Minibinder design against an Acidobacteriota acyl carrier protein

The binder, an 80-residue minibinder, covers a helical face of an acyl carrier protein from Acidobacteriota, together with an adjoining loop rich in acidic residues. All structures and effects on binding described here come from computation, not experiment.

Target: MLSMDQFKNIVADQLGIDPKRIQPDSHMMNDLGADSLAMVNIIAEVESQLDVEFDDLDFDEVQTVSDAYQKMIEEIS

Starting binder: SPSPVEQEIRAAAAQLVREDLGEPKEIGAERLKIIFLKSLVARGVTNVSMEEIRRIAEEYLEEVPEEAKELMRLLIEGLQ

Co-folded model of the target and the binder:
Amino acid sequence: MLSMDQFKNIVADQLGIDPKRIQPDSHMMNDLGADSLAMVNIIAEVESQLDVEFDDLDFDEVQTVSDAYQKMIEEIS
Amino acid sequence: SPSPVEQEIRAAAAQLVREDLGEPKEIGAERLKIIFLKSLVARGVTNVSMEEIRRIAEEYLEEVPEEAKELMRLLIEGLQ
Repeated sequence: MLSMDQFKNIVADQLGIDPKRIQPDSHMMNDLGADSLAMVNIIAEVESQLDVEFDDLDFDEVQTVSDAYQKMIEEIS
Repeated sequence: SPSPVEQEIRAAAAQLVREDLGEPKEIGAERLKIIFLKSLVARGVTNVSMEEIRRIAEEYLEEVPEEAKELMRLLIEGLQ
């Protein structure tokens, strides 16, 4: 199970930013500076902490933190 | 001489070329990019710019045999 708070902490750690800057409507790239490698790093860390493997993730349409979180929740289940 | 980081990026590209992923057009540039970047993360490559990754992939393209060039061009397109 992945909570929003756990996801935010992973994002903050991988991007090197204060978790207080992260809101559900924050844009991953435009607001937080996540490039493609950063997104994959975040995915890898979620995989590691939950001991899962995401094989079919596609983040092309992910814009906000909420988008990314929801996508990961869908892949976990 | 290539840095340890560059060596790992080249190794990930070489692995991608060796794997039978099917036809490049069936995979698509975005999926190929994700597979490649996941390989980099697995190898511990995390503190490098996307620009530098793209540059190294472009250099490696010149070194691969002709039959691998289509796959490498598609990867580079995904890294744009």

The target's helical face includes S36, L37, V40, N41, I43 and E47, and its loop runs from F54 to E61. The binder meets them mainly through helix 2. Each candidate is made from the incumbent, the best design so far, and compared with it.

Candidate 1. Versus the starting design, the I34F variant is predicted to be the stronger binder. On binder helix 2, I34 only grazes target V40 and L57, whereas F34 packs against L57. The ring's longer hydrophobic reach probably outweighs the loss of a hydrogen bond from binder K38 to the target F54 backbone. This variant becomes the incumbent.

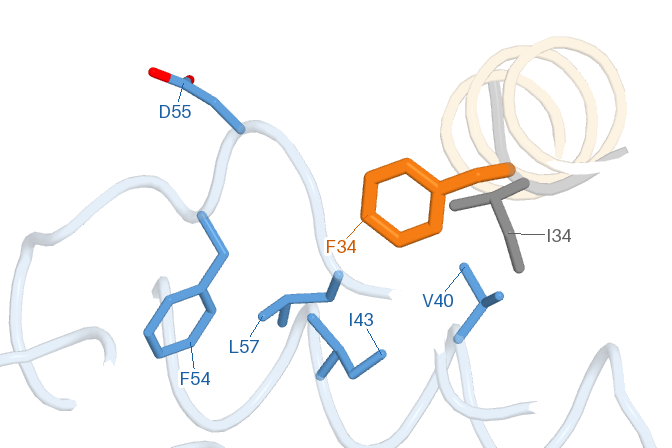
I34F near target V40, I43 and L57, with the old side chain gray, the new one orange and target residues blue. Only one of the repeated predictions is pictured each time, with dashes for its possible hydrogen bonds; a bond that most other predictions lack is treated as absent in the text.

Candidate 2. The Q7R, F34T form is predicted to grip the target far less tightly, and no reliable complex emerges. Binder Q7, on helix 1, has no steady target contact to lose, so suspicion falls on exchanging the ring against target L57 for a small, polar threonine. The incumbent stays.

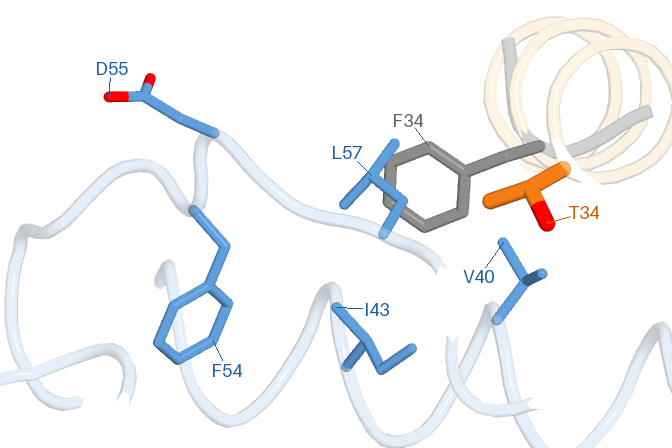
F34T near target V40, I43 and L57.

Candidate 3. In this model, E30R with I53F appears to leave the binder much worse at binding. Binder E30 sits near the like charges of target D58 and D60, while R30 forms salt bridges with D56 and D58. On helix 3, F53 presses on target L37, which I53 only brushes. Despite these and other gains, binder L37 and M50 both lose target L37, and M50 also loses target D35. The new ring may crowd that patch, though neither replacement is tested alone. Both are dropped.

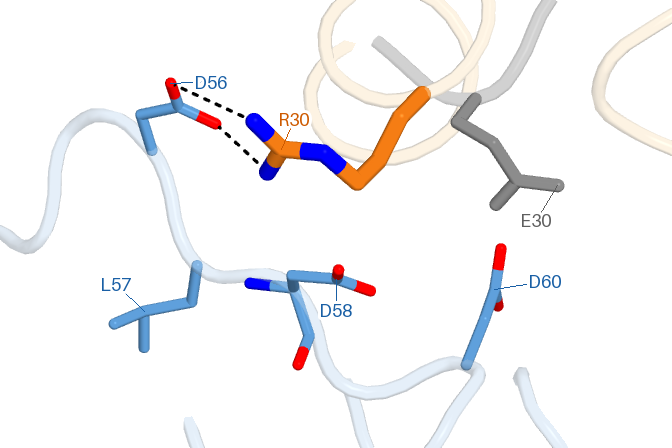
E30R near target D56, D58 and D60.

Candidate 4. Versus the incumbent, the F34T, E58R variant is expected to be a far weaker binder. T34 holds no steady contact where F34 rests on target L57, and binder position 58, on helix 3, stays off the target with either side chain. Two candidates with T34 and different partners now point to a need for hydrophobic bulk here. Neither replacement is kept.

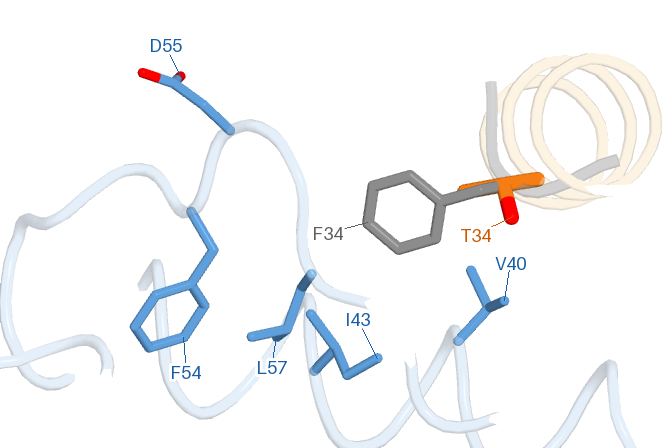
F34T beside target V40, I43 and L57.

Candidate 5. The R31K, T46A form is predicted to grip the target about as tightly. Binder R31, on helix 2, hydrogen-bonds to the target D55 backbone, while K31 merely skims D56. In the binder's loop, A46 gives up the packing of T46 against target N41. Both contacts seem dispensable, but the incumbent stays.

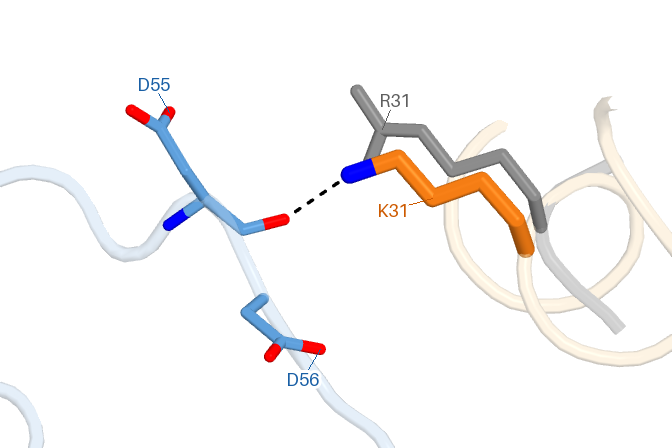
R31K near target D55 and D56.

Candidate 6. In this model, F34M with L37F appears to leave the binder much worse at binding, with no dependable placement on the target. Binder L37, on helix 2, nestles against target S36, L37 and V40. A rigid ring may not fit there, and flexible methionine may substitute poorly for F34 against target L57. Both are discarded.

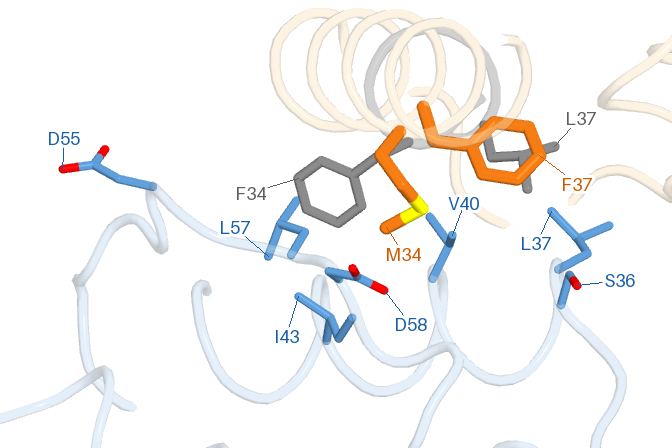
F34M and L37F near target S36, L37, V40 and L57.

Candidate 7. Versus the incumbent, the F34Y, M50T variant is predicted to be the weaker binder. Y34 keeps target L57 and adds V40. On helix 3, T50 trades the packing of M50 against target D35, S36 and L37 for hydrogen bonds to D35. These may not repay the lost hydrophobic cover, though burying the tyrosine hydroxyl could also cost something. The incumbent stands.

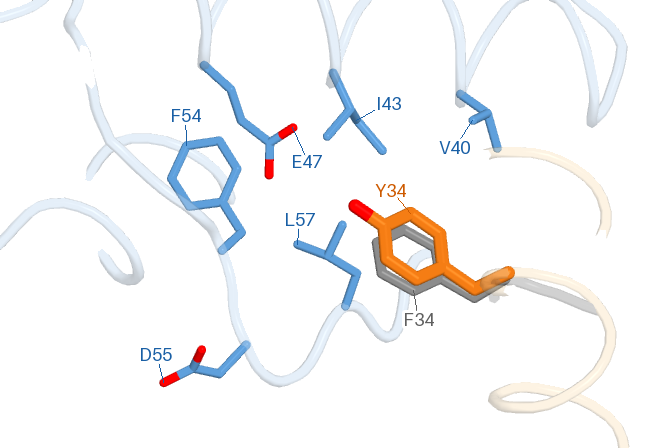
F34Y near target V40, I43 and L57.

Candidate 8. The L37V, T46N form is expected to grip the target far less tightly, and its position on the target is uncertain. Valine is shorter and less suited to a helix than leucine, so it may fail to reach target S36, L37 and V40. Binder T46 touches target N41, but candidate 5 tolerates losing that contact, making L37V the likelier cause. Neither is kept.

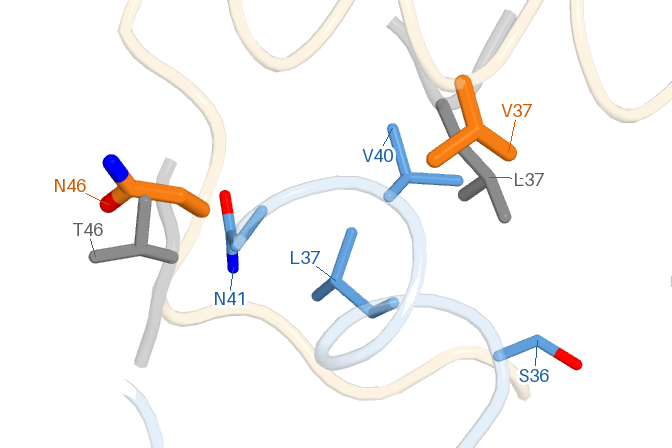
L37V and T46N near target S36, L37, V40 and N41.

Candidate 9. In this model, K38L with V45A appears to leave the binder much worse at binding, with no trustworthy complex. Binder K38, on helix 2, lies against target V40 and forms a salt bridge with E47, which leucine cannot do. Binder V45, in the loop, scarcely reaches target L37, so the missing charge is the more apparent explanation. Both are dropped.

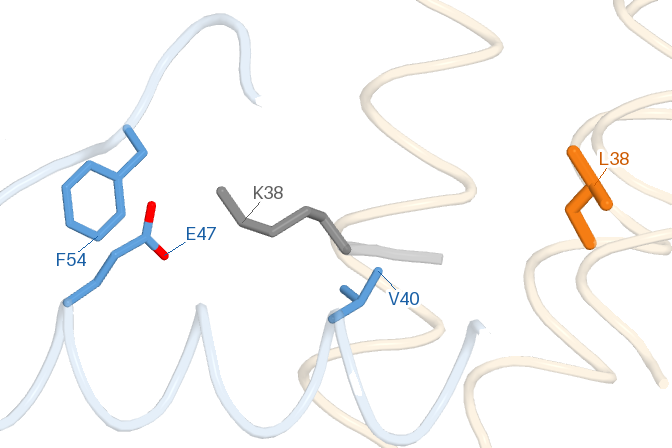
K38L laid onto the earlier design's pose, near target V40, E47 and F54.

Candidate 10. Versus the incumbent, the E30Q, K38F variant is predicted to be the weaker binder. Q30 removes the like charge near target D58 and D60 but hardly touches the loop. F38 packs against target V40 and I43 without the E47 salt bridge, and binder V41 loses target N41. Hydrophobic packing seems an inadequate substitute for the lysine's charge. The incumbent stays.

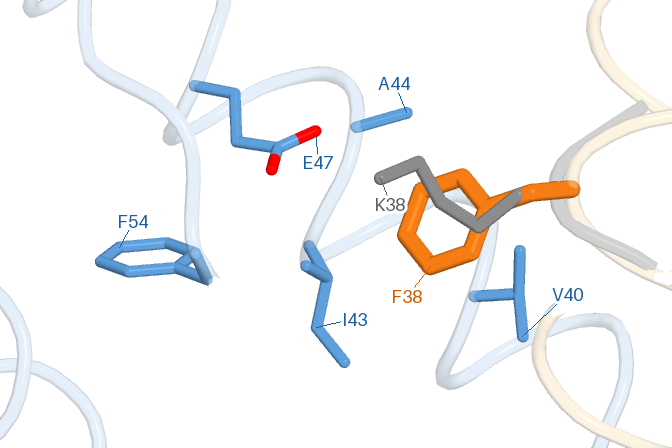
K38F near target V40, I43 and E47.

Candidate 11. The E30K, N47D form is predicted to grip the target more tightly. K30 turns a repulsion into a salt bridge with target D58, and binder F34 gains packing against target I43. Binder loop position 47 has no steady contact before or after. The charge reversal is the plausible cause, although it is not isolated and R30 also forms salt bridges in the poorly rated candidate 3. Both replacements enter the incumbent.

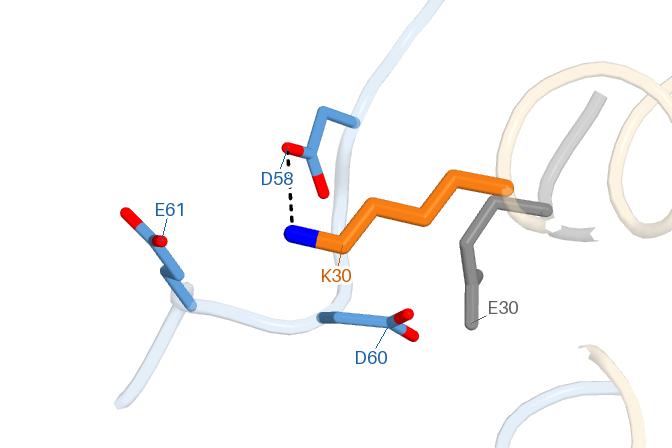
E30K near target D58, D60 and E61.

Candidate 12. In this model, A13L with K30H appears to leave the binder much worse at binding, without a settled binding position. Histidine is shorter than lysine and mostly neutral, so it probably cannot keep the salt bridge to target D58. Binder A13, on helix 1, has no steady target contact, but leucine there could disturb the fold. Both are discarded.

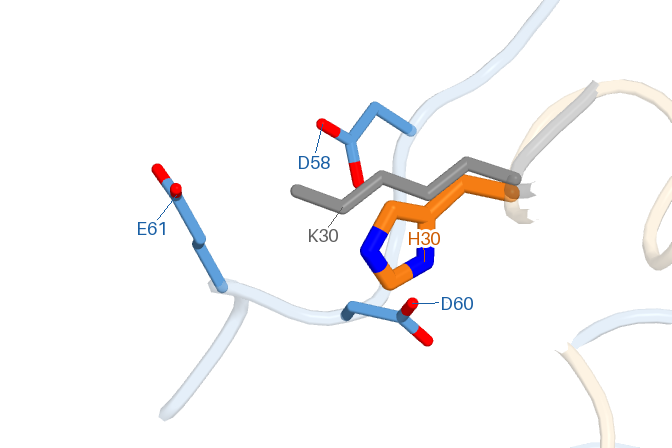
K30H laid onto the earlier design's pose, near target D58, D60 and E61.

Candidate 13. Versus the incumbent, the K33Y variant is expected to be a far weaker binder. Binder K33, on helix 2, hydrogen-bonds to target S36 and forms a salt bridge with D60. Y33 keeps the hydrogen bond and packs against S36, but the D60 bridge disappears, as does one between binder R31 and target D55. This single replacement suggests that the acidic loop needs a positive partner here. K33 stays.

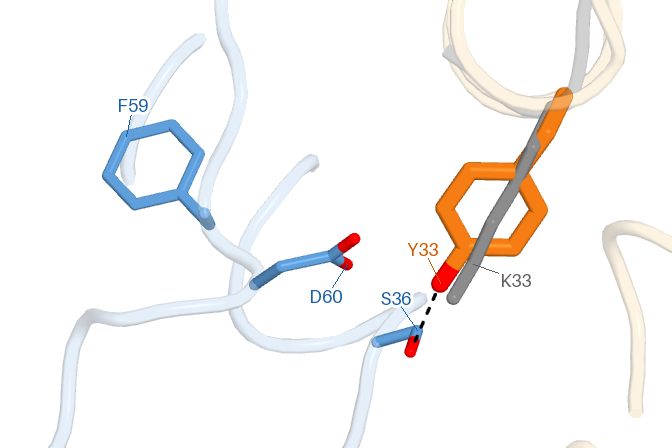
K33Y near target S36, F59 and D60.

Candidate 14. The A29P, R54Y form is predicted to grip the target more tightly. Neither binder position, 29 on helix 2 or 54 on helix 3, makes steady target contact before or after, so the contacts do not explain the gain. Both replacements are carried forward.

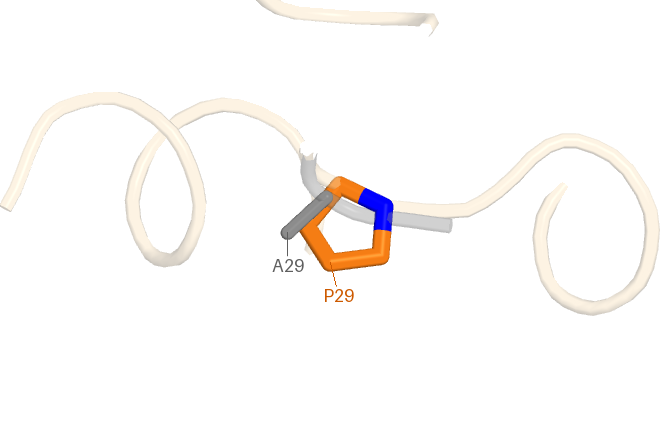
A29P, with no target residue close enough to be drawn.

Candidate 15. In this model, Q7R with P24A appears to leave the binder no better or worse at binding. Both positions, on binder helix 1 and the following loop, remain clear of the target. This tolerance of R7 further implicates F34T in candidate 2. The incumbent is unchanged.

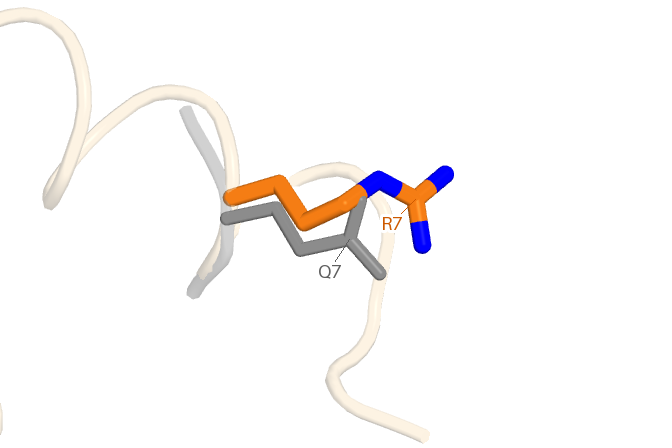
Q7R, with no target residue close enough to be drawn.

Candidate 16. Versus the incumbent, the K38P variant is predicted to be a far weaker binder, and no credible complex forms. Proline cannot reproduce the lysine's salt bridge to target E47, is unlikely to match its packing on V40, and may kink binder helix 2. K38 stays.

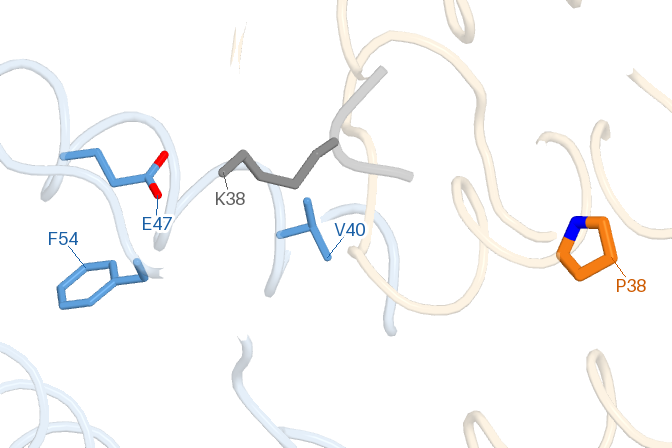
K38P laid onto the earlier design's pose, near target V40, E47 and F54.

Candidate 17. The L21A, V48I form is expected to grip the target about as tightly. Both sit in binder loops. Position 21 has no steady target contact, and I48 only grazes target D35 and L37, much as V48 grazes L37. Binder R31 loses its packing against target D56 at no evident cost. The incumbent stays.

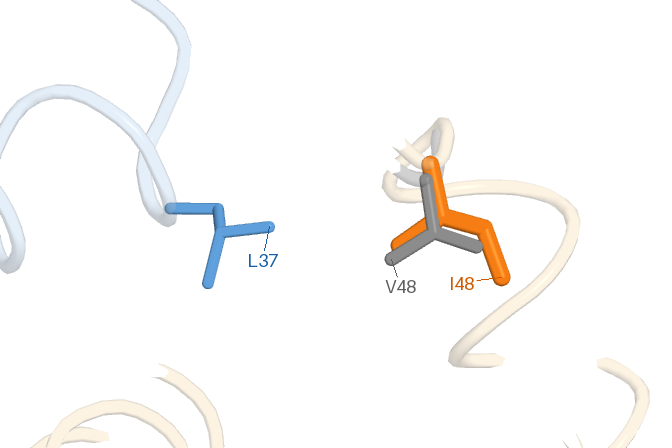
V48I near target L37.

The best design is candidate 14, carrying A29P, E30K, I34F, N47D and R54Y. It is predicted to bind far better than the start, with a confidently modelled interface.

Final binder: SPSPVEQEIRAAAAQLVREDLGEPKEIGPKRLKFIFLKSLVARGVTDVSMEEIYRIAEEYLEEVPEEAKELMRLLIEGLQ

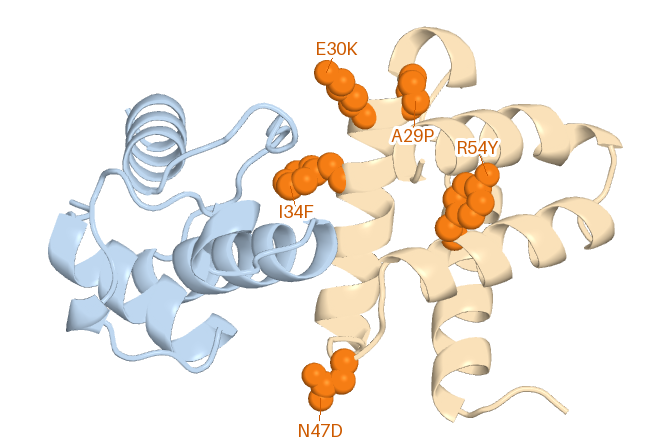
The final complex, with the target pale blue, the binder pale orange and side chains that differ from the start as orange spheres.

The predictions favor a hydrophobic center bordered by positive charges. Binder F34 supplies a ring against target I43, L57 and F59. Binder L37 covers target S36, L37 and V40, flanked by binder V41 on target V40 and N41, and binder M50 on target D35, S36 and L37. Around this center, binder lysines 30, 33 and 38 pair with target D58, D60 and E47, respectively. Binder R31 pairs with target D55, though positions 31 and 46 appear more forgiving.

The predictions argue most directly against tyrosine at binder position 33 and proline at 38. On evidence from paired replacements, they also disfavor other uncharged residues at 38, a small polar residue at 34 or 50, resizing the leucine at 37, and an acid or histidine at 30. Added contacts are not enough when they come at the expense of the central packing or the lysine salt bridges.